Student: Which surface does this minibinder cover on its target, the Rho-binding antiterminator from Alteromonadales?

The target sequence: MTYQPIACGDYDKYELWCMHNSLLRITLESGEQLEGKAETLKILNSDGEHLILATKKGEHAVRLDLIKKVVEL

The starting binder, 83 residues long: SSAIVAAIIAEIEAWLDEVVAQVAAEDGVDLESFILSRAQITSIYEEFLEMVDELVEEYGLSDRERREVMRAFREHIKRWVRR

The two are predicted to dock like this:
Amino acid sequence: MTYQPIACGDYDKYELWCMHNSLLRITLESGEQLEGKAETLKILNSDGEHLILATKKGEHAVRLDLIKKVVEL
Amino acid sequence: SSAIVAAIIAEIEAWLDEVVAQVAAEDGVDLESFILSRAQITSIYEEFLEMVDELVEEYGLSDRERREVMRAFREHIKRWVRR
């Protein structure tokens, strides 16, 4: 599946959450849920932009276009 | 072009330096040890987004170029953001 850039408004929210180091609960398109602090955004080669979460199990890189829902905790 | 984006980034960084210095002075805190509050970050970011919208329109920035500006802002503000 080809990465598609997300809407600018959604991107801007992730940037703010990273600057706040917000604790987020993320639901992926798969239905999988992750919880962690928003650390930064990174472009990973041709895989597009990812949100870097600091979770209890370590650092996770989550593709922005695979995120279905975000709840700030 | 990349020269235009670099000039925009330099302007944004200079603007941010000035804004943070002003906020730190208003708080009575030395700039070298100053950390922005969540409310201050939000307020600065909202002003920044308005500037970016104007710059995108004025210079016809692509989505990629806009993201470069956004990334530069995030990297620059980090020095005043609690980890």
């Amino acid at each position: 599946m080809t990465y598609q850039p997300i809407a600018c408004g959604d991107y801007d929210k992730y940037e703010l959450w990273c600057m706040h180091n917000s604790l987020l609960r993320i639901t992926l398109e798969s239905g999988e849920q992750l919880e962690g602090k928003a650390e930064t955004l990174k472009i990973l080669n041709s895989d597009g932009e990812h949100l870097i979460l600091a979770t209890k199990k370590g650092e996770h890189a989550v593709r922005l276009d695979l995120i279905k829902k975000v709840v700030e905790l | 072009s990349s020269a235009i984006v670099a000039a925009i980034i330099a302007e944004i960084e200079a603007w941010l330096d000035e804004v943070v210095a002003q906020v730190a002075a208003e708080d009575g805190v030395d700039l070298e040890s100053f950390i922005l509050s969540r409310a201050q970050i939000t307020s600065i970011y909202e002003e920044f987004l308005e500037m970016v919208d104007e710059l995108v329109e004025e210079y016809g920035l692509s989505d990629r170029e806009r993201r470069e500006v956004m990334r530069a802002f995030r990297e620059h503000i980090k020095r005043w953001v609690r980890r």

Tutor: Mainly a helical face bearing the target's Cys8, Tyr11, Asp12, Glu15, Leu16, Met19 and His20, with Thr40 and Glu49 on nearby strands. The binder's second and third helices lie against it. Every structure and change in binding here is computed, not measured.

Student: The first round swaps binder Arg74, on helix 3, which salt-bridges target Glu15 and hydrogen-bonds target Thr40. Is R74D predicted to hold the target more firmly?

Tutor: No, far less firmly. No reliable binding pose emerges, probably because aspartate is too short for those contacts and repels the glutamate.

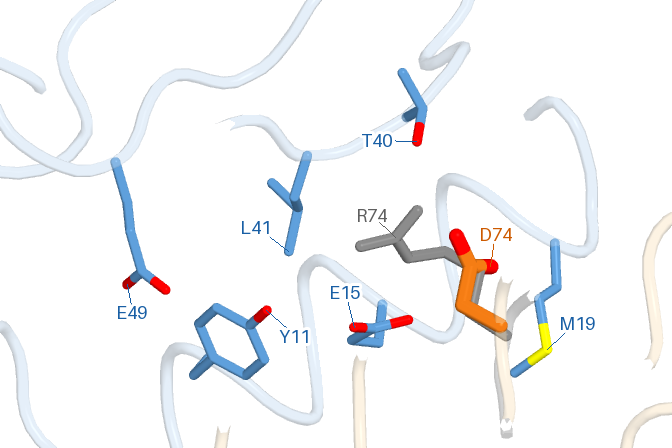
R74D near target Glu15 and Thr40, with the old side chain gray, the new one orange and target residues blue. Each close-up shows one of several predicted models, with close polar atoms joined by dashes; the description keeps to bonds found in a majority of the models.

Student: Binder Arg67 touches target Tyr11 and pairs with target Glu49, while binder Lys78 has no steady partner. Should I expect R67E+K78R to change binding?

Tutor: Yes, expect a large change for the worse, with no dependable placement. Repulsion from target Glu49 is plausible, though neither swap is isolated.

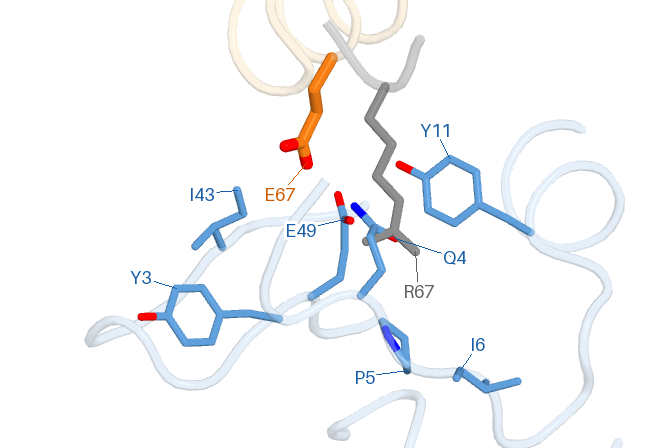
R67E near target Ile6, Tyr11 and Glu49.

Student: Rate L49M+R67H+R74P. It replaces both those arginines and binder Leu49, which rests against target Asp12.

Tutor: Most likely very harmful to predicted binding. The complex becomes uncertain. The arginines' salt bridges are presumably lost, and proline may also distort helix 3.

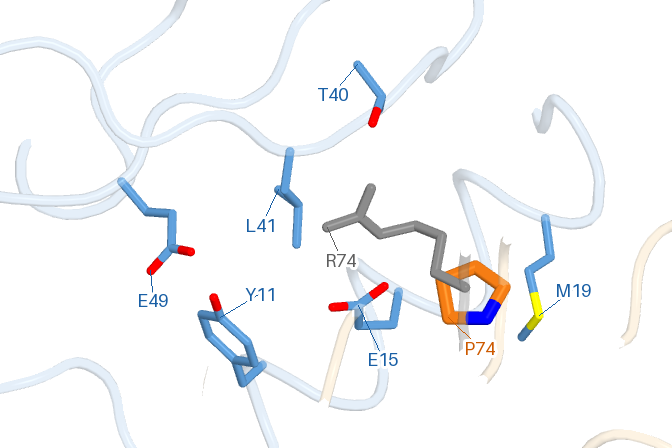
R74P near target Glu15, Met19 and Thr40.

Student: Binder Ile41, Tyr45 and Ile77 all touch target Met19. Ile41 also meets target His20, and Tyr45 meets target Glu15, Leu16 and the Asp12 backbone. Could I41V+Y45V+I77W cost some grip?

Tutor: Yes, the modelled grip loosens. Val41 keeps only target His20, Val45 touches target Met19 and His20, and Trp77 contacts Met19 and hydrogen-bonds its backbone. Despite gains elsewhere, binder Arg38 loses contacts, suggesting that the redistributed bulk shifts the fit.

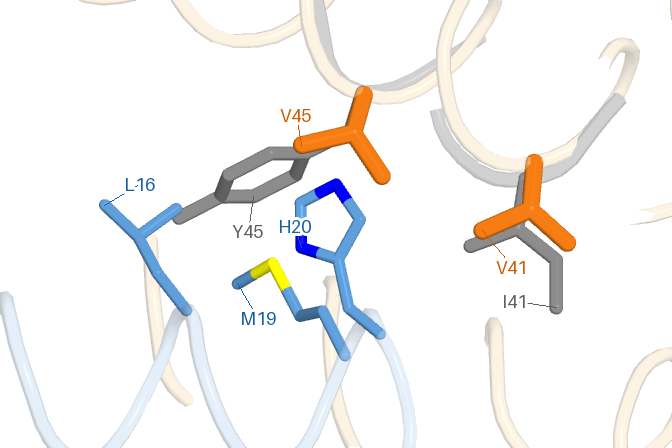
Y45V+I41V near target Leu16, Met19 and His20, with the old binder laid onto the new pose.

Student: Binder Thr42 hydrogen-bonds target His20, Leu49 meets target Asp12, and the terminal Arg83 grazes target Asn21. Could T42Q+L49Y+R83H boost affinity?

Tutor: No, predicted affinity falls sharply, and no convincing complex forms. Larger side chains on helix 2 may crowd the target, but no single swap can be blamed.

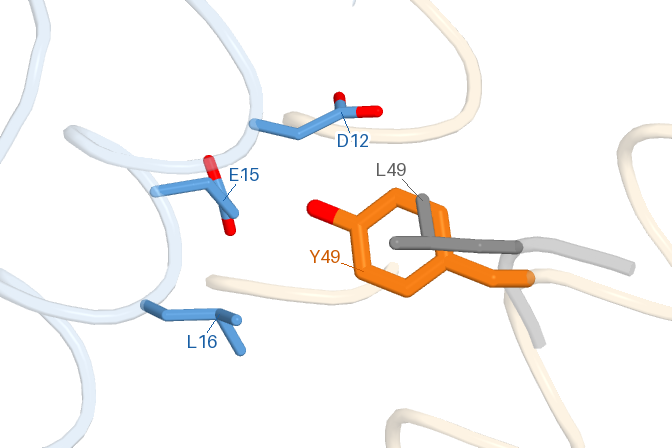
L49Y near target Asp12, Glu15 and Leu16.

Student: Binder Arg38 holds target His20 and Glu72, Phe73 lies against target Met19, and Arg74 holds target Glu15 and Thr40. Does binding drop with R38Q+F73L+R74K?

Tutor: Yes, steeply, in the prediction. Lys74 keeps the arginine's partners, but Gln38 merely touches target His20, and Leu73 loses target Met19. Lost polar bonds and thinner hydrophobic cover may both matter.

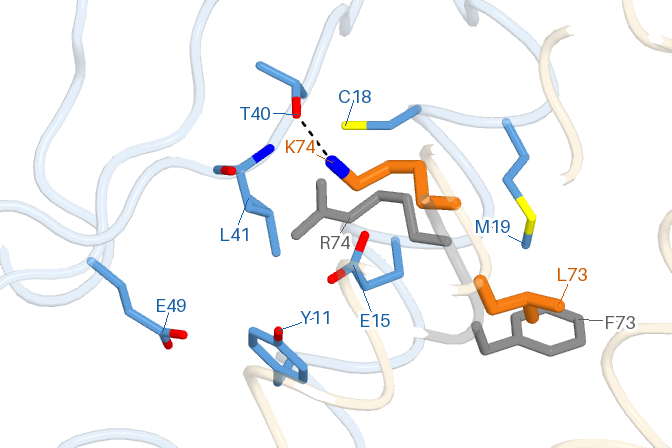
R74K+F73L near target Glu15, Met19 and Thr40.

Student: Y45D+R67S+R74Y replaces the binder's ring over target Leu16 and Met19, and its partners for target Glu49 and Glu15. Is the target bound more firmly?

Tutor: No, far less firmly by prediction, with no trustworthy pose. Removing positive charges while adding a negative one probably suits this acidic face poorly.

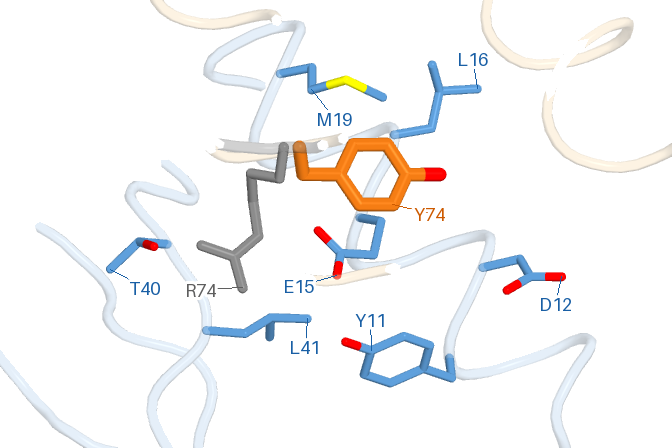
R74Y near target Glu15 and Thr40, with the variant laid onto the earlier design's pose.

Student: Should I expect T42S+L49Y, at the binder's contacts with target His20 and Asp12, to leave binding intact?

Tutor: No, expect it to worsen. Ser42 keeps its hydrogen bond, and Tyr49 reaches target Leu16 and bonds to the Asp12 backbone. Binder Tyr45 trades that backbone for target Glu15, while binder Arg38 loses its salt bridge. The new ring may displace its neighbours.

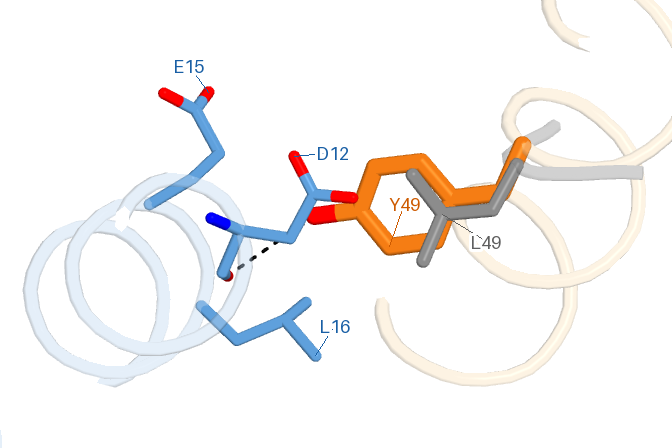
L49Y beside target Asp12, Glu15 and Leu16.

Student: How would you rate R38K alone? That binder arginine hydrogen-bonds target His20 and salt-bridges target Glu72.

Tutor: Most likely neutral for predicted binding, so the starting design remains the current lead. Lys38 keeps the packing and backbone hydrogen bond with target His20, and binder Arg82 gains a bond to target Asn21. The lost salt bridge seems dispensable.

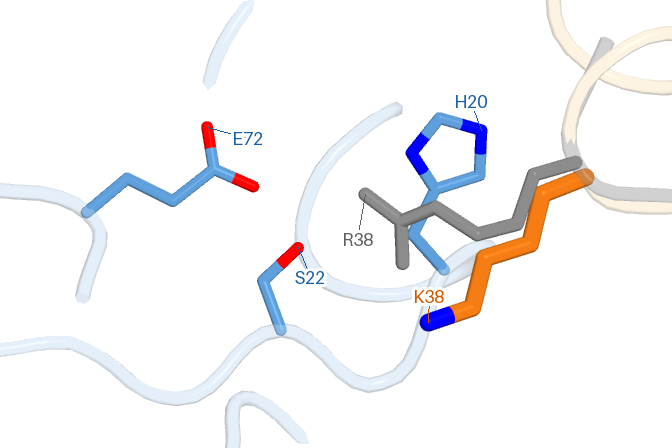
R38K near target His20, Ser22 and Glu72.

Student: Binder Tyr45 spans the target helix from Asp12 to Met19, while binder Arg71 only brushes target Glu15. Could Y45T+R71K cost grip?

Tutor: Yes, the computed grip loosens greatly, leaving no settled pose. Threonine is probably too small to replace the ring, although the lysine's effect isn't separated out.

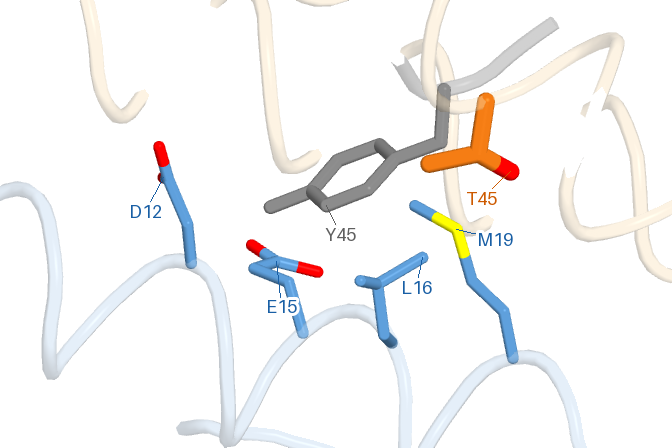
Y45T near target Asp12, Glu15, Leu16 and Met19.

Student: Binder Arg66 touches target Cys8 and pairs with target Asp12, while binder Arg38 and Ile41 flank target His20. Could R38Y+I41M+R66M boost binding?

Tutor: No, it is predicted to reduce binding greatly, and the binder's placement is unclear. Methionine cannot form the salt bridge, and the other swaps may crowd the histidine.

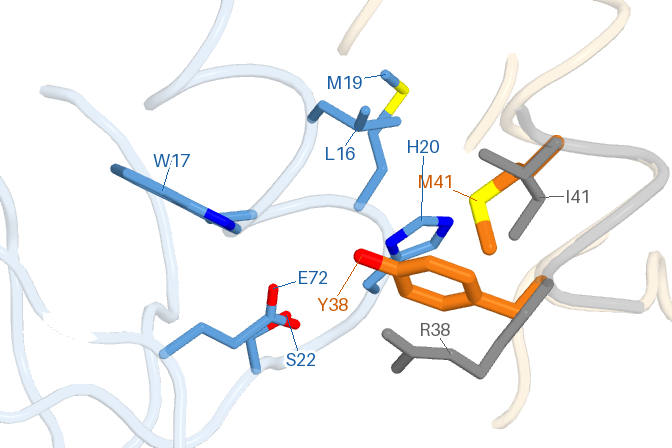
R38Y+I41M near target Met19, His20 and Glu72, with the variant laid onto the earlier design's pose.

Student: I'm curious about R67K, where the binder's arginine meets target Tyr11 and Glu49. Does it hold more firmly than the current lead?

Tutor: Yes, more firmly in the prediction, and it is carried forward. Lys67 keeps both contacts and now packs against target Glu49 as well as salt-bridging it. Its more compact charged group may fit better.

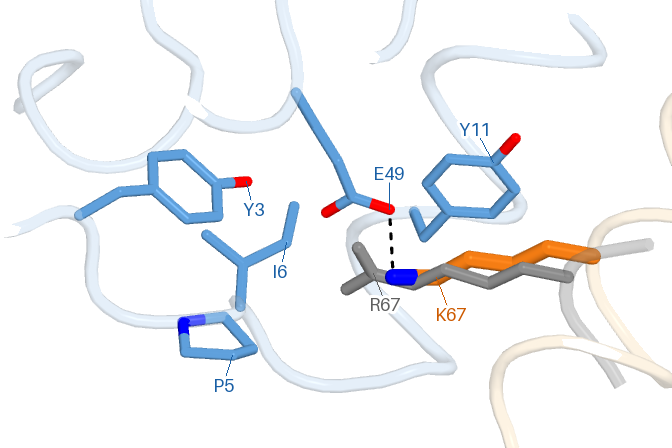
R67K near target Ile6, Tyr11 and Glu49.

Student: In this lead, binder Met70 lies against target Tyr11 and Glu15, and Arg38 still holds target His20 and Glu72. Should I expect R38K+M70A to change binding?

Tutor: Yes, expect a change for the better, and both swaps stay. Lys38 keeps target His20, and Ala70 hardly reaches the target. Binder Asp63 and Arg66 gain packing against target Cys8, and Lys67 bonds to the backbone of target Ile6. Since R38K alone is neutral in the starting design, alanine may be letting helix 3 settle closer, but it isn't tested alone.

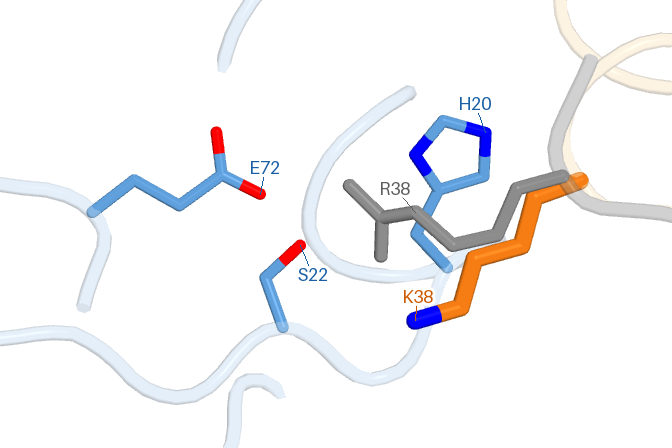
R38K beside target His20, Ser22 and Glu72.

Student: Rate E46T, on helix 2, where binder Glu46 has no lasting target contact.

Tutor: Neutral, most likely, for computed binding, and it isn't kept. Thr46 finds no partner either, which probably explains why.

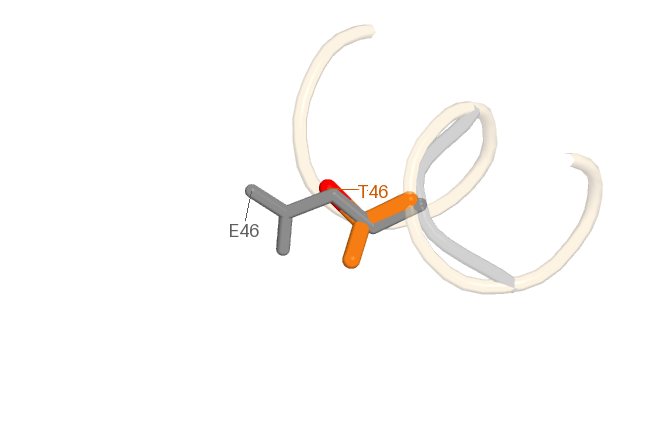
E46T, with no target residue close enough to be drawn.

Student: Binder Ile41 touches target Met19 and His20, Tyr45 bonds to the backbone of target Asp12, and Arg83 now pairs with target Glu39. Could I41V+Y45F+R83Q cost grip?

Tutor: No, the predicted grip tightens, making this the current lead. Val41 keeps its partners, Phe45 still covers target Asp12, Leu16 and Met19, and Gln83 has no steady contact. The hydroxyl and that salt bridge appear unnecessary, but the contacts don't explain the gain.

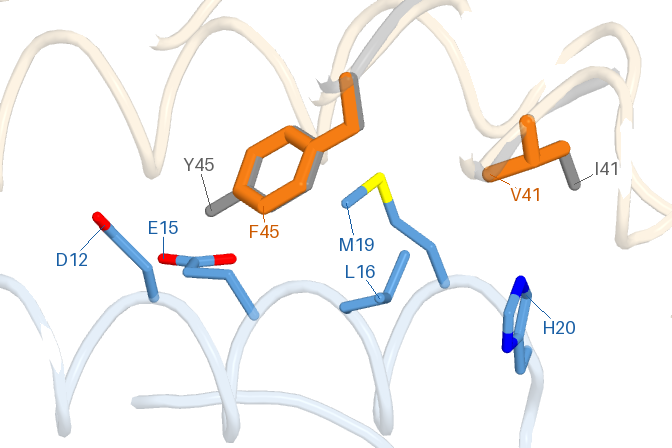
Y45F+I41V near target Asp12, Leu16, Met19 and His20.

Student: Binder Leu49 touches target Asp12, and binder Arg66 salt-bridges it. Could L49V+R66E boost affinity?

Tutor: No, modelled affinity falls a long way, without a credible pose. Glutamate probably repels the aspartate, and valine may also fall short of it.

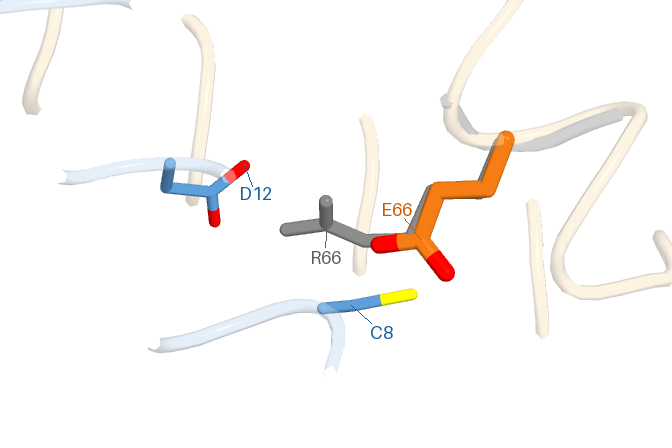
R66E near target Cys8 and Asp12, with the variant laid onto the earlier design's pose.

Student: Binder Lys67 engages target Ile6, Cys8, Tyr11 and Glu49. Binder Ala70 skims target Tyr11, Asp12 and Glu15, and Glu75 grazes target Thr40. Does binding drop with K67S+A70L+E75L?

Tutor: Yes, predicted binding drops sharply. Ser67 retains only target Tyr11, Leu70 presses on target Tyr11 and Glu15, and Leu75 has no stable partner. Binder Thr42 and Asp63 lose contacts too. The missing charge and restored bulk may together unseat the binder.

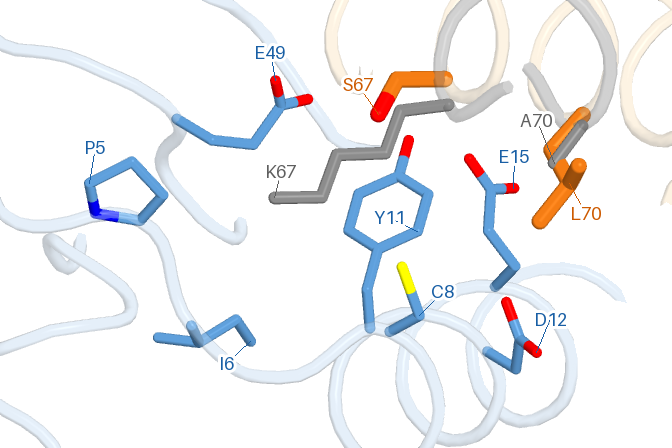
K67S+A70L near target Ile6, Tyr11, Glu15 and Glu49.

Student: Which design is best overall?

Tutor: The one carrying R38K+I41V+Y45F+R67K+M70A+R83Q. It is predicted to bind far better than the start, with a confidently modelled interface.

Its sequence: SSAIVAAIIAEIEAWLDEVVAQVAAEDGVDLESFILSKAQVTSIFEEFLEMVDELVEEYGLSDRERKEVARAFREHIKRWVRQ

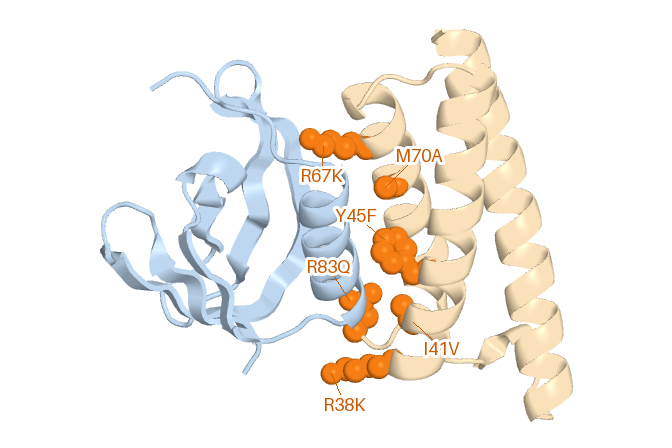
The whole final complex, with the target pale blue, the binder pale orange and side chains that differ from the start as orange spheres.

Student: So what does this target want from a binder?

Tutor: The predictions favor positive charges along helix 3 facing its acids: binder Arg66 for target Asp12, Lys67 for target Glu49, and Arg74 for target Glu15 and nearby Thr40. At binder position 67, lysine outperforms arginine.

They also favor hydrophobic cover around target Met19 from binder Val41, Phe45, Phe73 and Ile77, with the ring at 45 also covering target Leu16. Binder Lys38 and Thr42 hold target His20, Leu49 rests on target Asp12, and a small residue at binder position 70 seems to suit the fit.

They argue against putting acids at binder positions 66, 67 or 74, losing the rings at 45 or 73, or placing tyrosine at 49. Of those warnings, only the one about position 74 rests on a lone swap; the others are inferred from combinations.